# Side-chain changes in a minibinder for RecX

An acidic protein surface poses a chemical problem for a binder. Its carboxylates are well solvated, so covering them costs energy, while the nonpolar groups between them need partners of matching shape. The site considered here, on the bacterial regulatory protein RecX, mixed acidic helices with loops bearing glycine and tryptophan.

Target sequence: MSKAKLKKYLQTLSKEQVIEVMLELYDARKEAKDYLEFYLTPDSNAELEKCKKAIRQEFFSTRGFSEKPSFAKCRKVISDFQKLKTEPTYVADLMLFYIEQGCEYTVTFGDMWEQYYITLENNFDKAMKFIFMHGLLAQYYERIEKLLDNASNCGWGFYDMLSEIYHQYR

Starting binder: DEERRRQERRERRKAQIRLLRRLEARARGNPRARAVIRENFELIRRNARAAAAGGSDEDLRRYSRSINALRAQVEAILAQ

The predicted pose of the binder on its target:
Amino acid sequence: MSKAKLKKYLQTLSKEQVIEVMLELYDARKEAKDYLEFYLTPDSNAELEKCKKAIRQEFFSTRGFSEKPSFAKCRKVISDFQKLKTEPTYVADLMLFYIEQGCEYTVTFGDMWEQYYITLENNFDKAMKFIFMHGLLAQYYERIEKLLDNASNCGWGFYDMLSEIYHQYR
Amino acid sequence: DEERRRQERRERRKAQIRLLRRLEARARGNPRARAVIRENFELIRRNARAAAAGGSDEDLRRYSRSINALRAQVEAILAQ
């Protein structure tokens, strides 16, 4: 099934029929609802803060310290936010916030497992690539330097790898 | 061509970081081995910074040697 086939089909419908298809989609899929609501009333800062809260709760749950943070949930939060096509600076902010929460978590609670650090390093690389590709490095320079300084309190070569990644894009 | 050499040196430095990480994993459960690794963090980081900043082959070899020396120490402890 292709986008071109969908377009051709929709062109055979009346305006009223297209509206009904859109309303059915709104009701059927949360992602469509969220996209259309943002389209109608854009507030990138409010949506960013909602995403930041969701990511922080994955690392610092108010229900105690009984479960590991879900990196998959955090990546989905970021991916869904990117689909809203907000200004790149908002996306960069969220990507860095995620890595900052991961760093704070391991500094607070001590050594994690090897894959914990590898996952954060890979996501930091994605964040740095995004920042570099959008010309945002100067805007985030101090924040990135602070993130690296905080990571220096970790073992597992975490600071060392983050530093190598950062200098790749400088 | 200069950019290719910089990237090659970066990948070699990353490979050294992965060796350090695996060494920490092998030292798990041995307090003396972990202590030796932790005691050497500052030296290893200093050598890594020197290798990244200047990019000379000698700086990279010094970084690699420091990790290899640490590995030898840890292996000796684990063999006891």
């Amino acid at each position: 099934m292709s986008k071109a086939k969908l377009k051709k089909y929709l062109q055979t419908l009346s305006k009223e029929q297209v509206i009904e298809v859109m309303l059915e989609l709104y009701d059927a899929r949360k992602e469509a609802k969220d996209y259309l609501e943002f389209y109608l009333t854009p507030d990138s800062n409010a949506e960013l803060e909602k995403c930041k809260k969701a990511i922080r709760q994955e690392f610092f749950s108010t229900r105690g310290f009984s479960e590991k943070p879900s990196f998959a949930k955090c990546r989905k939060v970021i991916s869904d936010f990117q689909k809203l096509k907000t200004e790149p600076t908002y996306v960069a902010d969220l990507m860095l916030f995620y890595i900052e929460q991961g760093c704070e978590y391991t500094v607070t609670f001590g050594d994690m497992w090897e894959q914990y650090y590898i996952t954060l390093e890979n996501n930091f690389d994605k964040a740095m690539k995004f920042i570099f590709m959008h010309g945002l490095l100067a805007q985030y320079y101090e924040r990135i330097e602070k993130l690296l300084d905080n990571a220096s309190n970790c073992g597992w070569g975490f600071y060392d790898m983050l530093s190598e990644i950062y200098h790749q894009y400088r | 061509d200069e950019e290719r050499r910089r990237q090659e040196r970066r990948e070699r430095r990353k490979a050294q970081i992965r060796l350090l990480r695996r060494l920490e994993a092998r030292a798990r459960g041995n307090p003396r081995a972990r202590a030796v690794i932790r005691e050497n963090f500052e030296l290893i980081r200093r050598n890594a910074r020197a290798a990244a900043a200047g990019g000379s082959d000698e700086d990279l070899r010094r970084y690699s040697r420091s990790i290899n020396a640490l590995r030898a120490q840890v292996e000796a402890i684990l063999a006891q």

The structures and binding changes described here came from a computational model, and none was observed experimentally. Each mutant was compared with the parent, meaning the best design up to that point. The binder had 80 residues, so any residue numbered above 100 belongs to the target.

## Asparagine in place of Arg21, valine in place of Ala52

Arg21, in the binder's first helix, lay against the target's Glu114 and Trp156, formed a salt bridge with Glu121 and hydrogen-bonded to the Trp156 backbone. Ala52, in the second helix, grazed Glu164. Predicted binding was greatly reduced, and the model could not place the mutant reliably. Short, neutral asparagine probably could not replace arginine's reach and charge, although valine may have contributed.

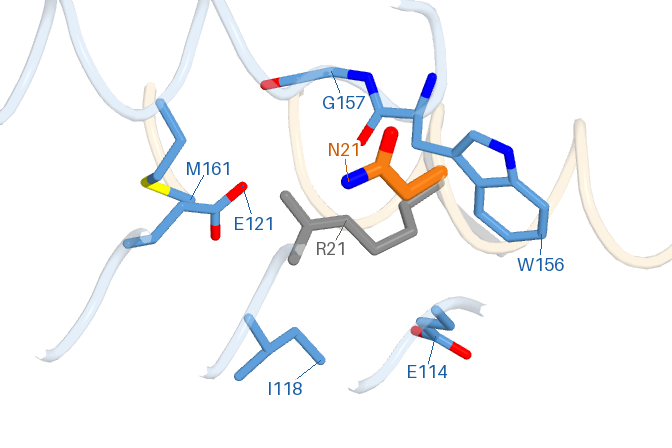
Asparagine in place of Arg21, overlaid on the parent's pose near Glu121 and Trp156, with the old side chain gray, the new one orange and target residues blue. Throughout, dashed lines are the polar contacts of just the one model drawn; the text follows the consensus of the predictions, so the two can differ.

## Methionine in place of Ile17

Ile17, in the first helix, rested on the target's Gly157, Asp160 and Met161. The calculation strongly disfavored the change and gave no dependable binding mode. Methionine is also hydrophobic, so the site may have needed isoleucine's compact, branched shape.

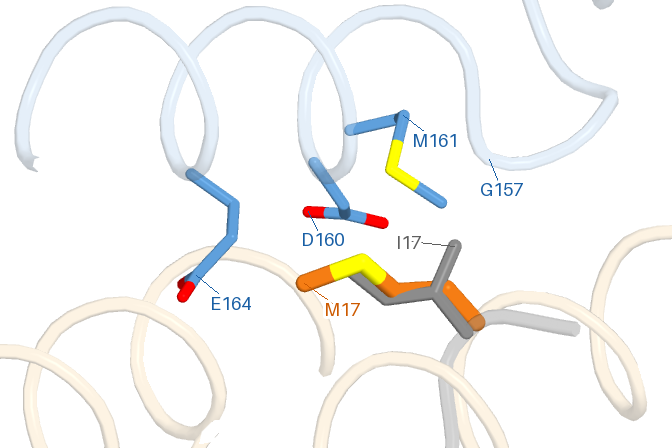
Methionine in place of Ile17, with Gly157, Asp160, Met161 and Glu164.

## Serine in place of Gln7, histidine in place of Arg21

Gln7 had no persistent target contact, while Arg21 linked Glu114, Glu121 and Trp156. The pair was predicted to be highly deleterious, leaving the binder's position uncertain. Histidine is shorter than arginine and mostly uncharged, making position 21 the likelier cause, though neither change was tested alone.

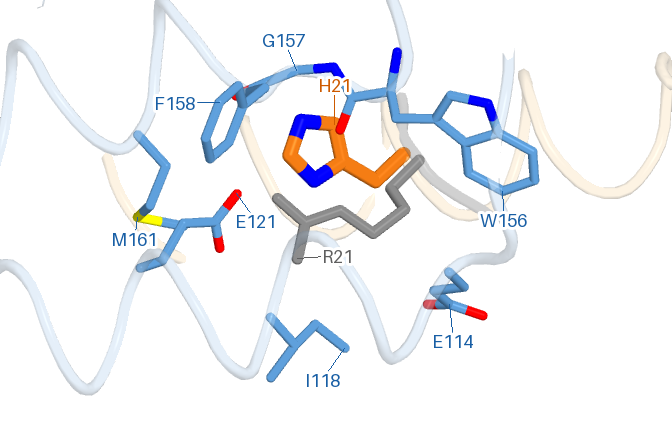
Histidine in place of Arg21, overlaid on the parent's pose near Glu114, Glu121 and Trp156.

## Leucine in place of Phe41

From the second helix, Phe41 leaned on the target's Gly155. Predicted binding was greatly improved, and this mutant became the parent. Leu41 made no lasting target contact, and the binder's Glu24 lost its hydrogen bond to the Trp156 backbone. These contacts did not explain the gain; perhaps the smaller side chain let the helices settle more comfortably.

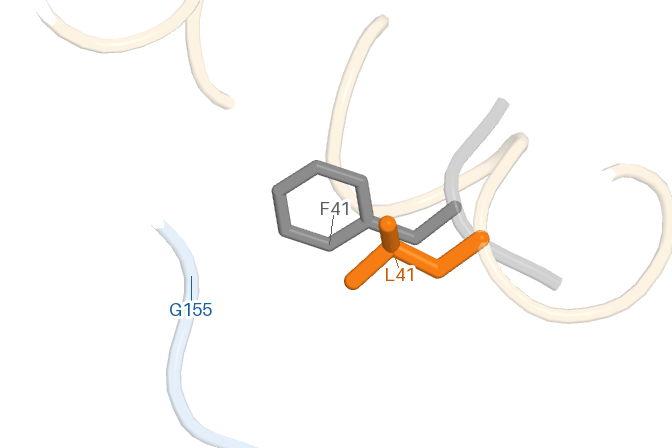
Leucine in place of Phe41, beside Gly155.

## Lysine in place of Ile17

In this parent, Ile17 touched Glu164 as well as Gly157, Asp160 and Met161. Lysine was heavily disfavored by the calculation, and no convincing complex emerged. Despite the acids nearby, a flexible, charged chain apparently could not substitute for close nonpolar packing.

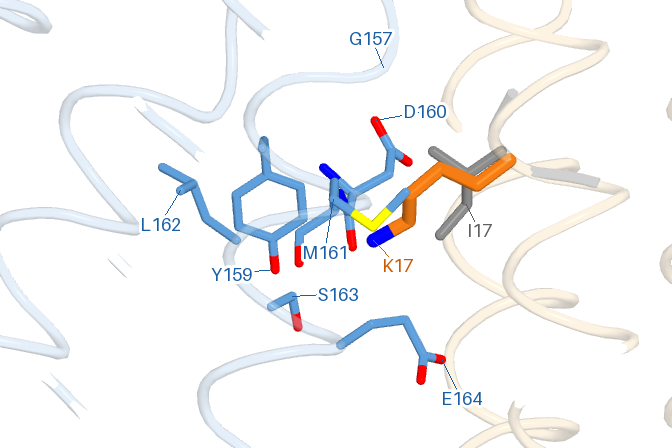
Lysine in place of Ile17, overlaid on the parent's pose near Gly157, Asp160, Met161 and Glu164.

## Histidine in place of Glu24

Glu24, late in the first helix, lay on Gly155 and Trp156, its negative charge close to the target's Asp111. The change was predicted to be beneficial and was carried forward. His24 kept both packing contacts and hydrogen-bonded to Trp156. The binder's Leu20 now reached Gly157, while Arg38 lost its salt bridge to Asp111. Histidine probably relieved charge repulsion while retaining a polar partner for the loop.

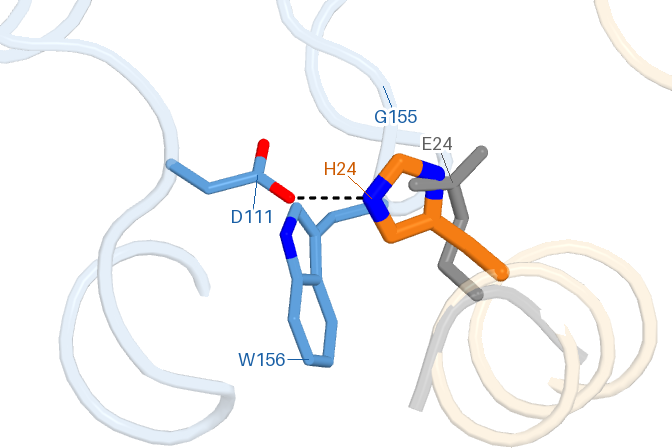
Histidine in place of Glu24, with Asp111, Gly155 and Trp156.

## Valine in place of Ala48

Ala48, in the second helix, had no regular partner on the target. With valine, predicted binding was sharply reduced. Val48 only brushed Glu164, which hardly accounted for the loss. A β-branched side chain may have crowded its neighbors or weakened the helix.

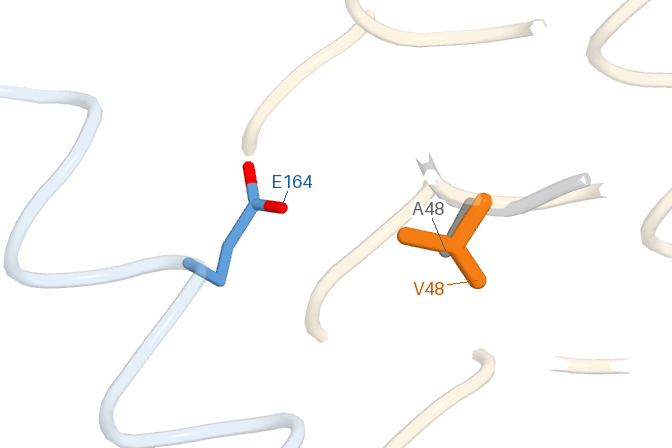
Valine in place of Ala48, near Glu164.

## Alanine in place of Ile17, leucine in place of Val36

Ile17 covered the patch from Gly157 to Glu164, whereas Val36, in the second helix, made no consistent target contact. The calculation strongly disfavored this mutant and could not settle on its placement. Alanine probably left the patch underfilled, though an effect of Leu36 could not be excluded.

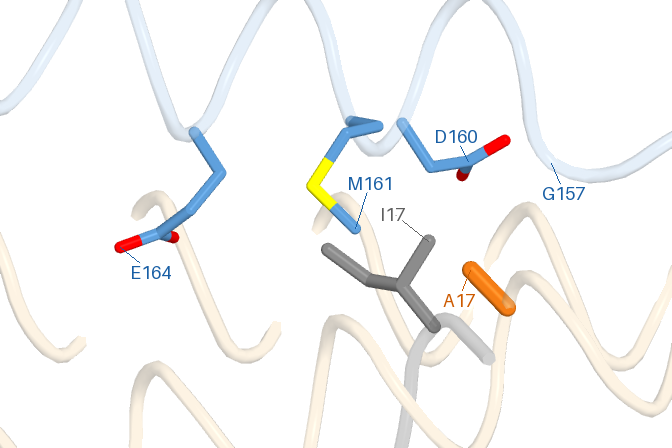
Alanine in place of Ile17, overlaid on the parent's pose near Gly157, Asp160, Met161 and Glu164.

## Leucine in place of His24, arginine in place of Ala53

His24 packed against Gly155 and Trp156 and hydrogen-bonded to the latter; Ala53, in the second helix, had no stable target contact. Together the changes were predicted to be very deleterious. Leu24 retained only the packing against Trp156, and Arg53 skimmed His167. The binder's Ile17 and Leu20 both left Gly157, and Arg34 lost its salt bridge to Asp111. Removing the polar ring may have loosened the hold on the loop, but Arg53 could have shared the blame.

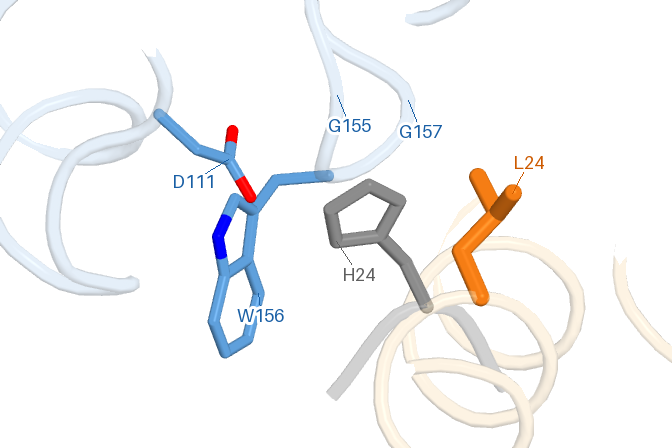
Leucine in place of His24, with Asp111, Gly155, Trp156 and Gly157.

## Tyrosine in place of Leu20

Leu20, in the first helix, sat against the target's Gly157. Predicted binding was much reduced. Tyr20 still met Gly157, but the binder's Lys14 and Ile17 both lost contact with Glu164. Glycine allows a close approach, and the larger ring may have propped the helix away from the target.

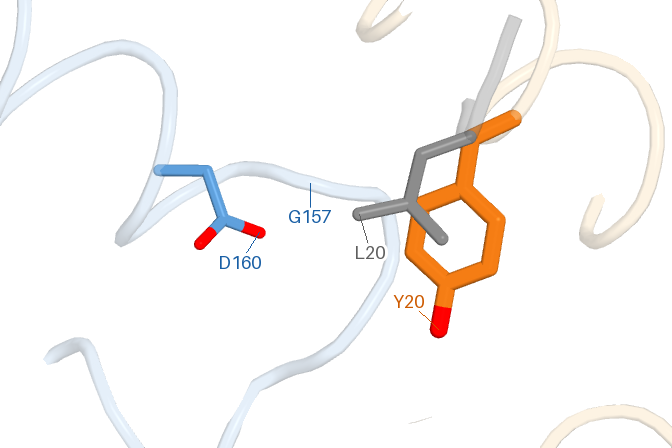
Tyrosine in place of Leu20, near Gly157 and Asp160.

## Arginine in place of Lys14, glutamine in place of Arg22

In the first helix, Lys14 lay along Met161 and Glu164, while Arg22 did not regularly engage the target. Predicted binding was essentially unchanged, so the parent stayed. Arg14 kept the packing and added a hydrogen bond to Gln168; Gln22 found no partner. Either long, basic side chain seemed adequate at position 14, and the extra bond brought the pair no evident benefit.

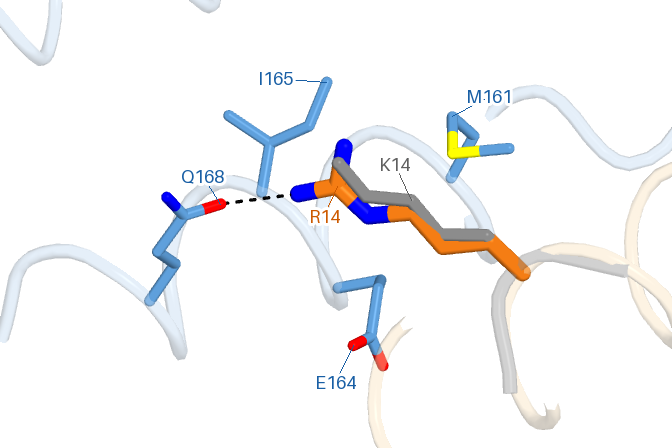
Arginine in place of Lys14, with Met161, Glu164 and Gln168.

## Lysine in place of Arg38

Arg38, in the second helix, no longer had a steady target partner. The change was predicted to be neutral and was not kept. Lys38 was equally unengaged, so exchanging one positive charge for another presumably disturbed little.

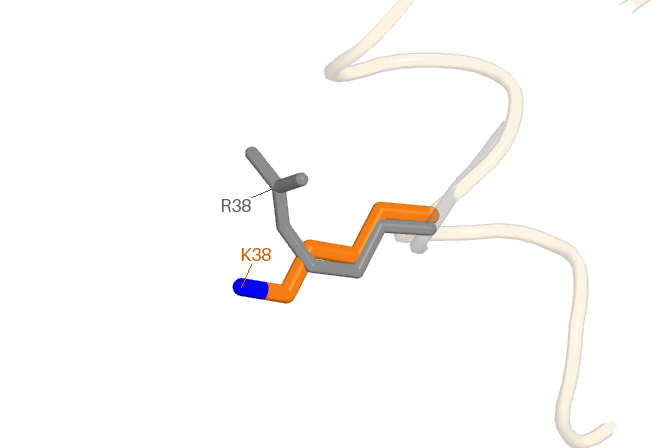
Lysine in place of Arg38, with no target residue close enough to show.

## Phenylalanine in place of Ile17

Ile17 still contacted Gly157, Asp160, Met161 and Glu164. Phenylalanine was strongly disfavored by the calculation. The binder adopted a different pose, with Phe17 against the target's Phe65, Tyr105 and Phe109. The ring was probably too bulky for the original patch, and its new aromatic neighbors did not compensate.

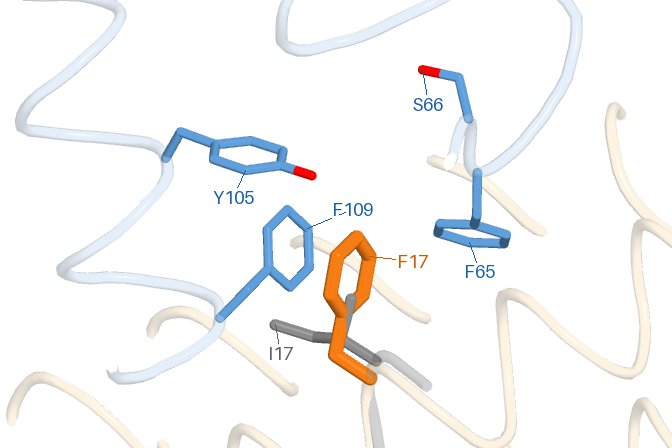
Phenylalanine in place of Ile17, with the parent overlaid on the mutant's pose near the target's Phe65, Tyr105 and Phe109.

## Glycine in place of Ala25, leucine in place of Ala52

Ala25, in the first helix, touched Trp156, and Ala52 by now rested on His167. Predicted binding was improved, and both changes passed into the parent. Gly25 scarcely met Trp156, Leu52 kept the His167 contact, and the binder's loop residue Arg28 gained a salt bridge to Asp111. Leucine may have covered His167 better, or glycine may have let the neighboring loop adjust; their contributions could not be separated.

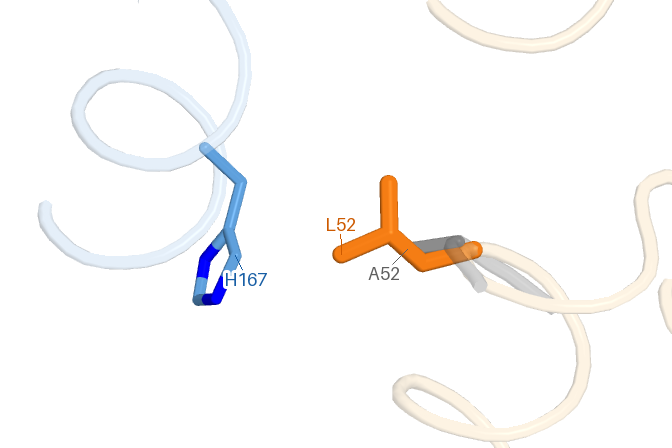
Leucine in place of Ala52, beside His167.

## Leucine in place of Arg18

Arg18, in the first helix, made only glancing contact with Met161. The change was predicted to be severely deleterious. Leu18 touched Met161 just as lightly, while the binder's Arg21 lost its packing against Ile118 and Arg10 gained a salt bridge to Glu164. Direct contacts at position 18 explained little. Its positive charge may have complemented the acidic surface, or it may have helped position Arg21.

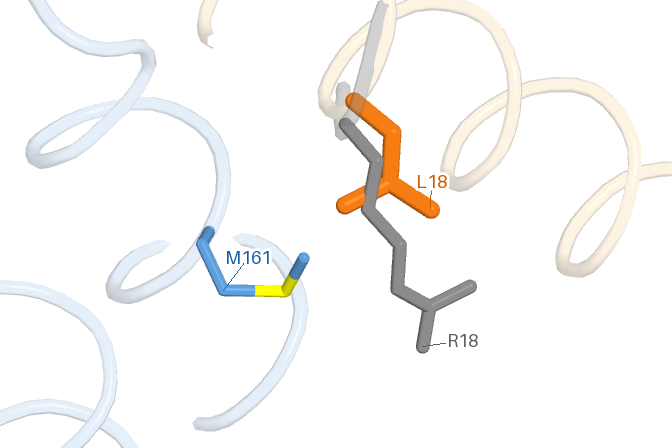
Leucine in place of Arg18, near Met161.

## Lysine in place of Arg10

Arg10, early in the first helix, lay against the target's Gln168. Lysine left predicted binding about the same and was not adopted. Lys10 made the same contact, suggesting that arginine's guanidinium group was dispensable here.

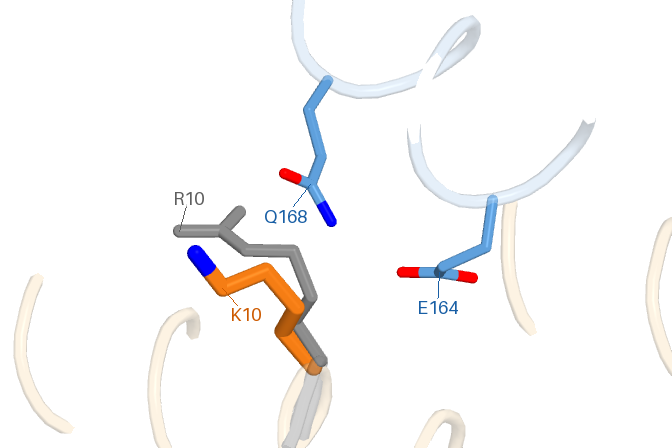
Lysine in place of Arg10, with Glu164 and Gln168.

## Glutamate in place of His24

His24 still packed against Gly155 and Trp156, with its hydrogen bond to Trp156. The calculation disfavored restoring the starting residue. Glu24 kept the packing and bonded to the Trp156 backbone, but again brought negative charge near Asp111. Arg28 lost its salt bridge to Asp111, and Leu20 left Gly157. Gains elsewhere (Lys14 with Gln168, Arg28 with Trp156, Arg38 with Asp111) did not make up the difference, supporting the inference that repulsion mattered here.

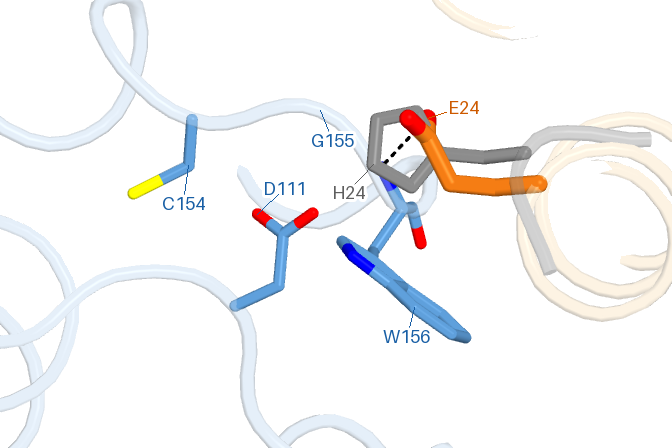
Glutamate in place of His24, with Asp111, Gly155 and Trp156.

## Isoleucine in place of Arg10

Arg10's contact was again with Gln168. This change was predicted to be neutral, and the parent was retained. Ile10 packed against Gln168 too, and the binder's Arg6 gained a hydrogen bond to that residue's backbone. Position 10 apparently did not require a charge.

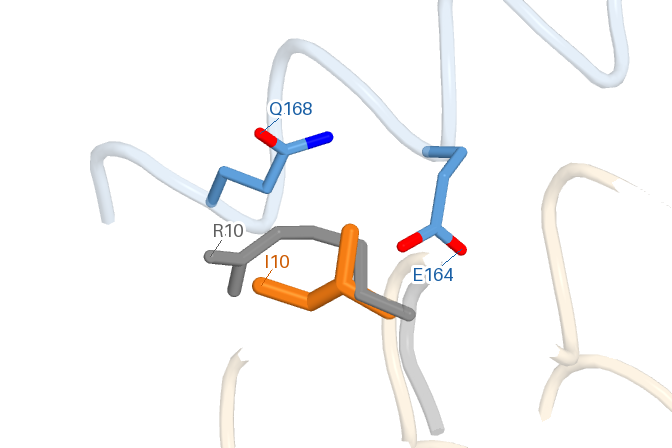
Isoleucine in place of Arg10, with Glu164 and Gln168.

## The resulting design and the target's preferences

The best design carried histidine in place of Glu24, glycine in place of Ala25, leucine in place of Phe41 and leucine in place of Ala52. Its predicted binding was greatly improved over the start, and its interface was modelled with confidence.

Final binder: DEERRRQERRERRKAQIRLLRRLHGRARGNPRARAVIRENLELIRRNARAALAGGSDEDLRRYSRSINALRAQVEAILAQ

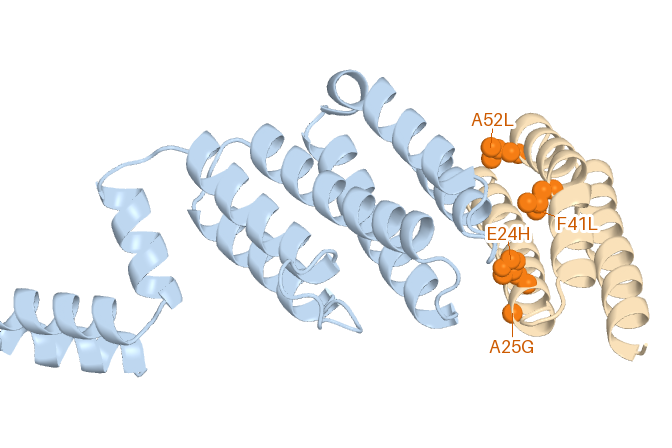
The final complex, with the target pale blue, the binder pale orange and the side chains that differ from the start as orange spheres.

The predictions favored a closely fitted first helix. Position 17 needed isoleucine's compact, branched shape against Gly157 and Met161, and leucine suited position 20 better than tyrosine. Arg21 appeared central, spanning Glu114, Ile118, Glu121 and Trp156, although it was only replaced in double mutants. Position 24 favored histidine, a polar ring that could bond to Trp156 without repelling Asp111.

Around this core, the binder's arginines met the target's acids: Arg13 with Glu164, Arg28 and Arg34 with Asp111, and Arg45 with Asp160. These four were never varied. In the second helix, the calculation preferred leucine to phenylalanine at 41 and favored Leu52 against His167 when paired with Gly25. Positions 10, 14 and 38 tolerated the replacements tried.

The predictions argued against aromatic bulk at 17 or 20, flexible or undersized side chains at 17, shorter ones at 21, an acid at 24, valine at 48 and leucine at 18, even though the last two positions hardly touched the target.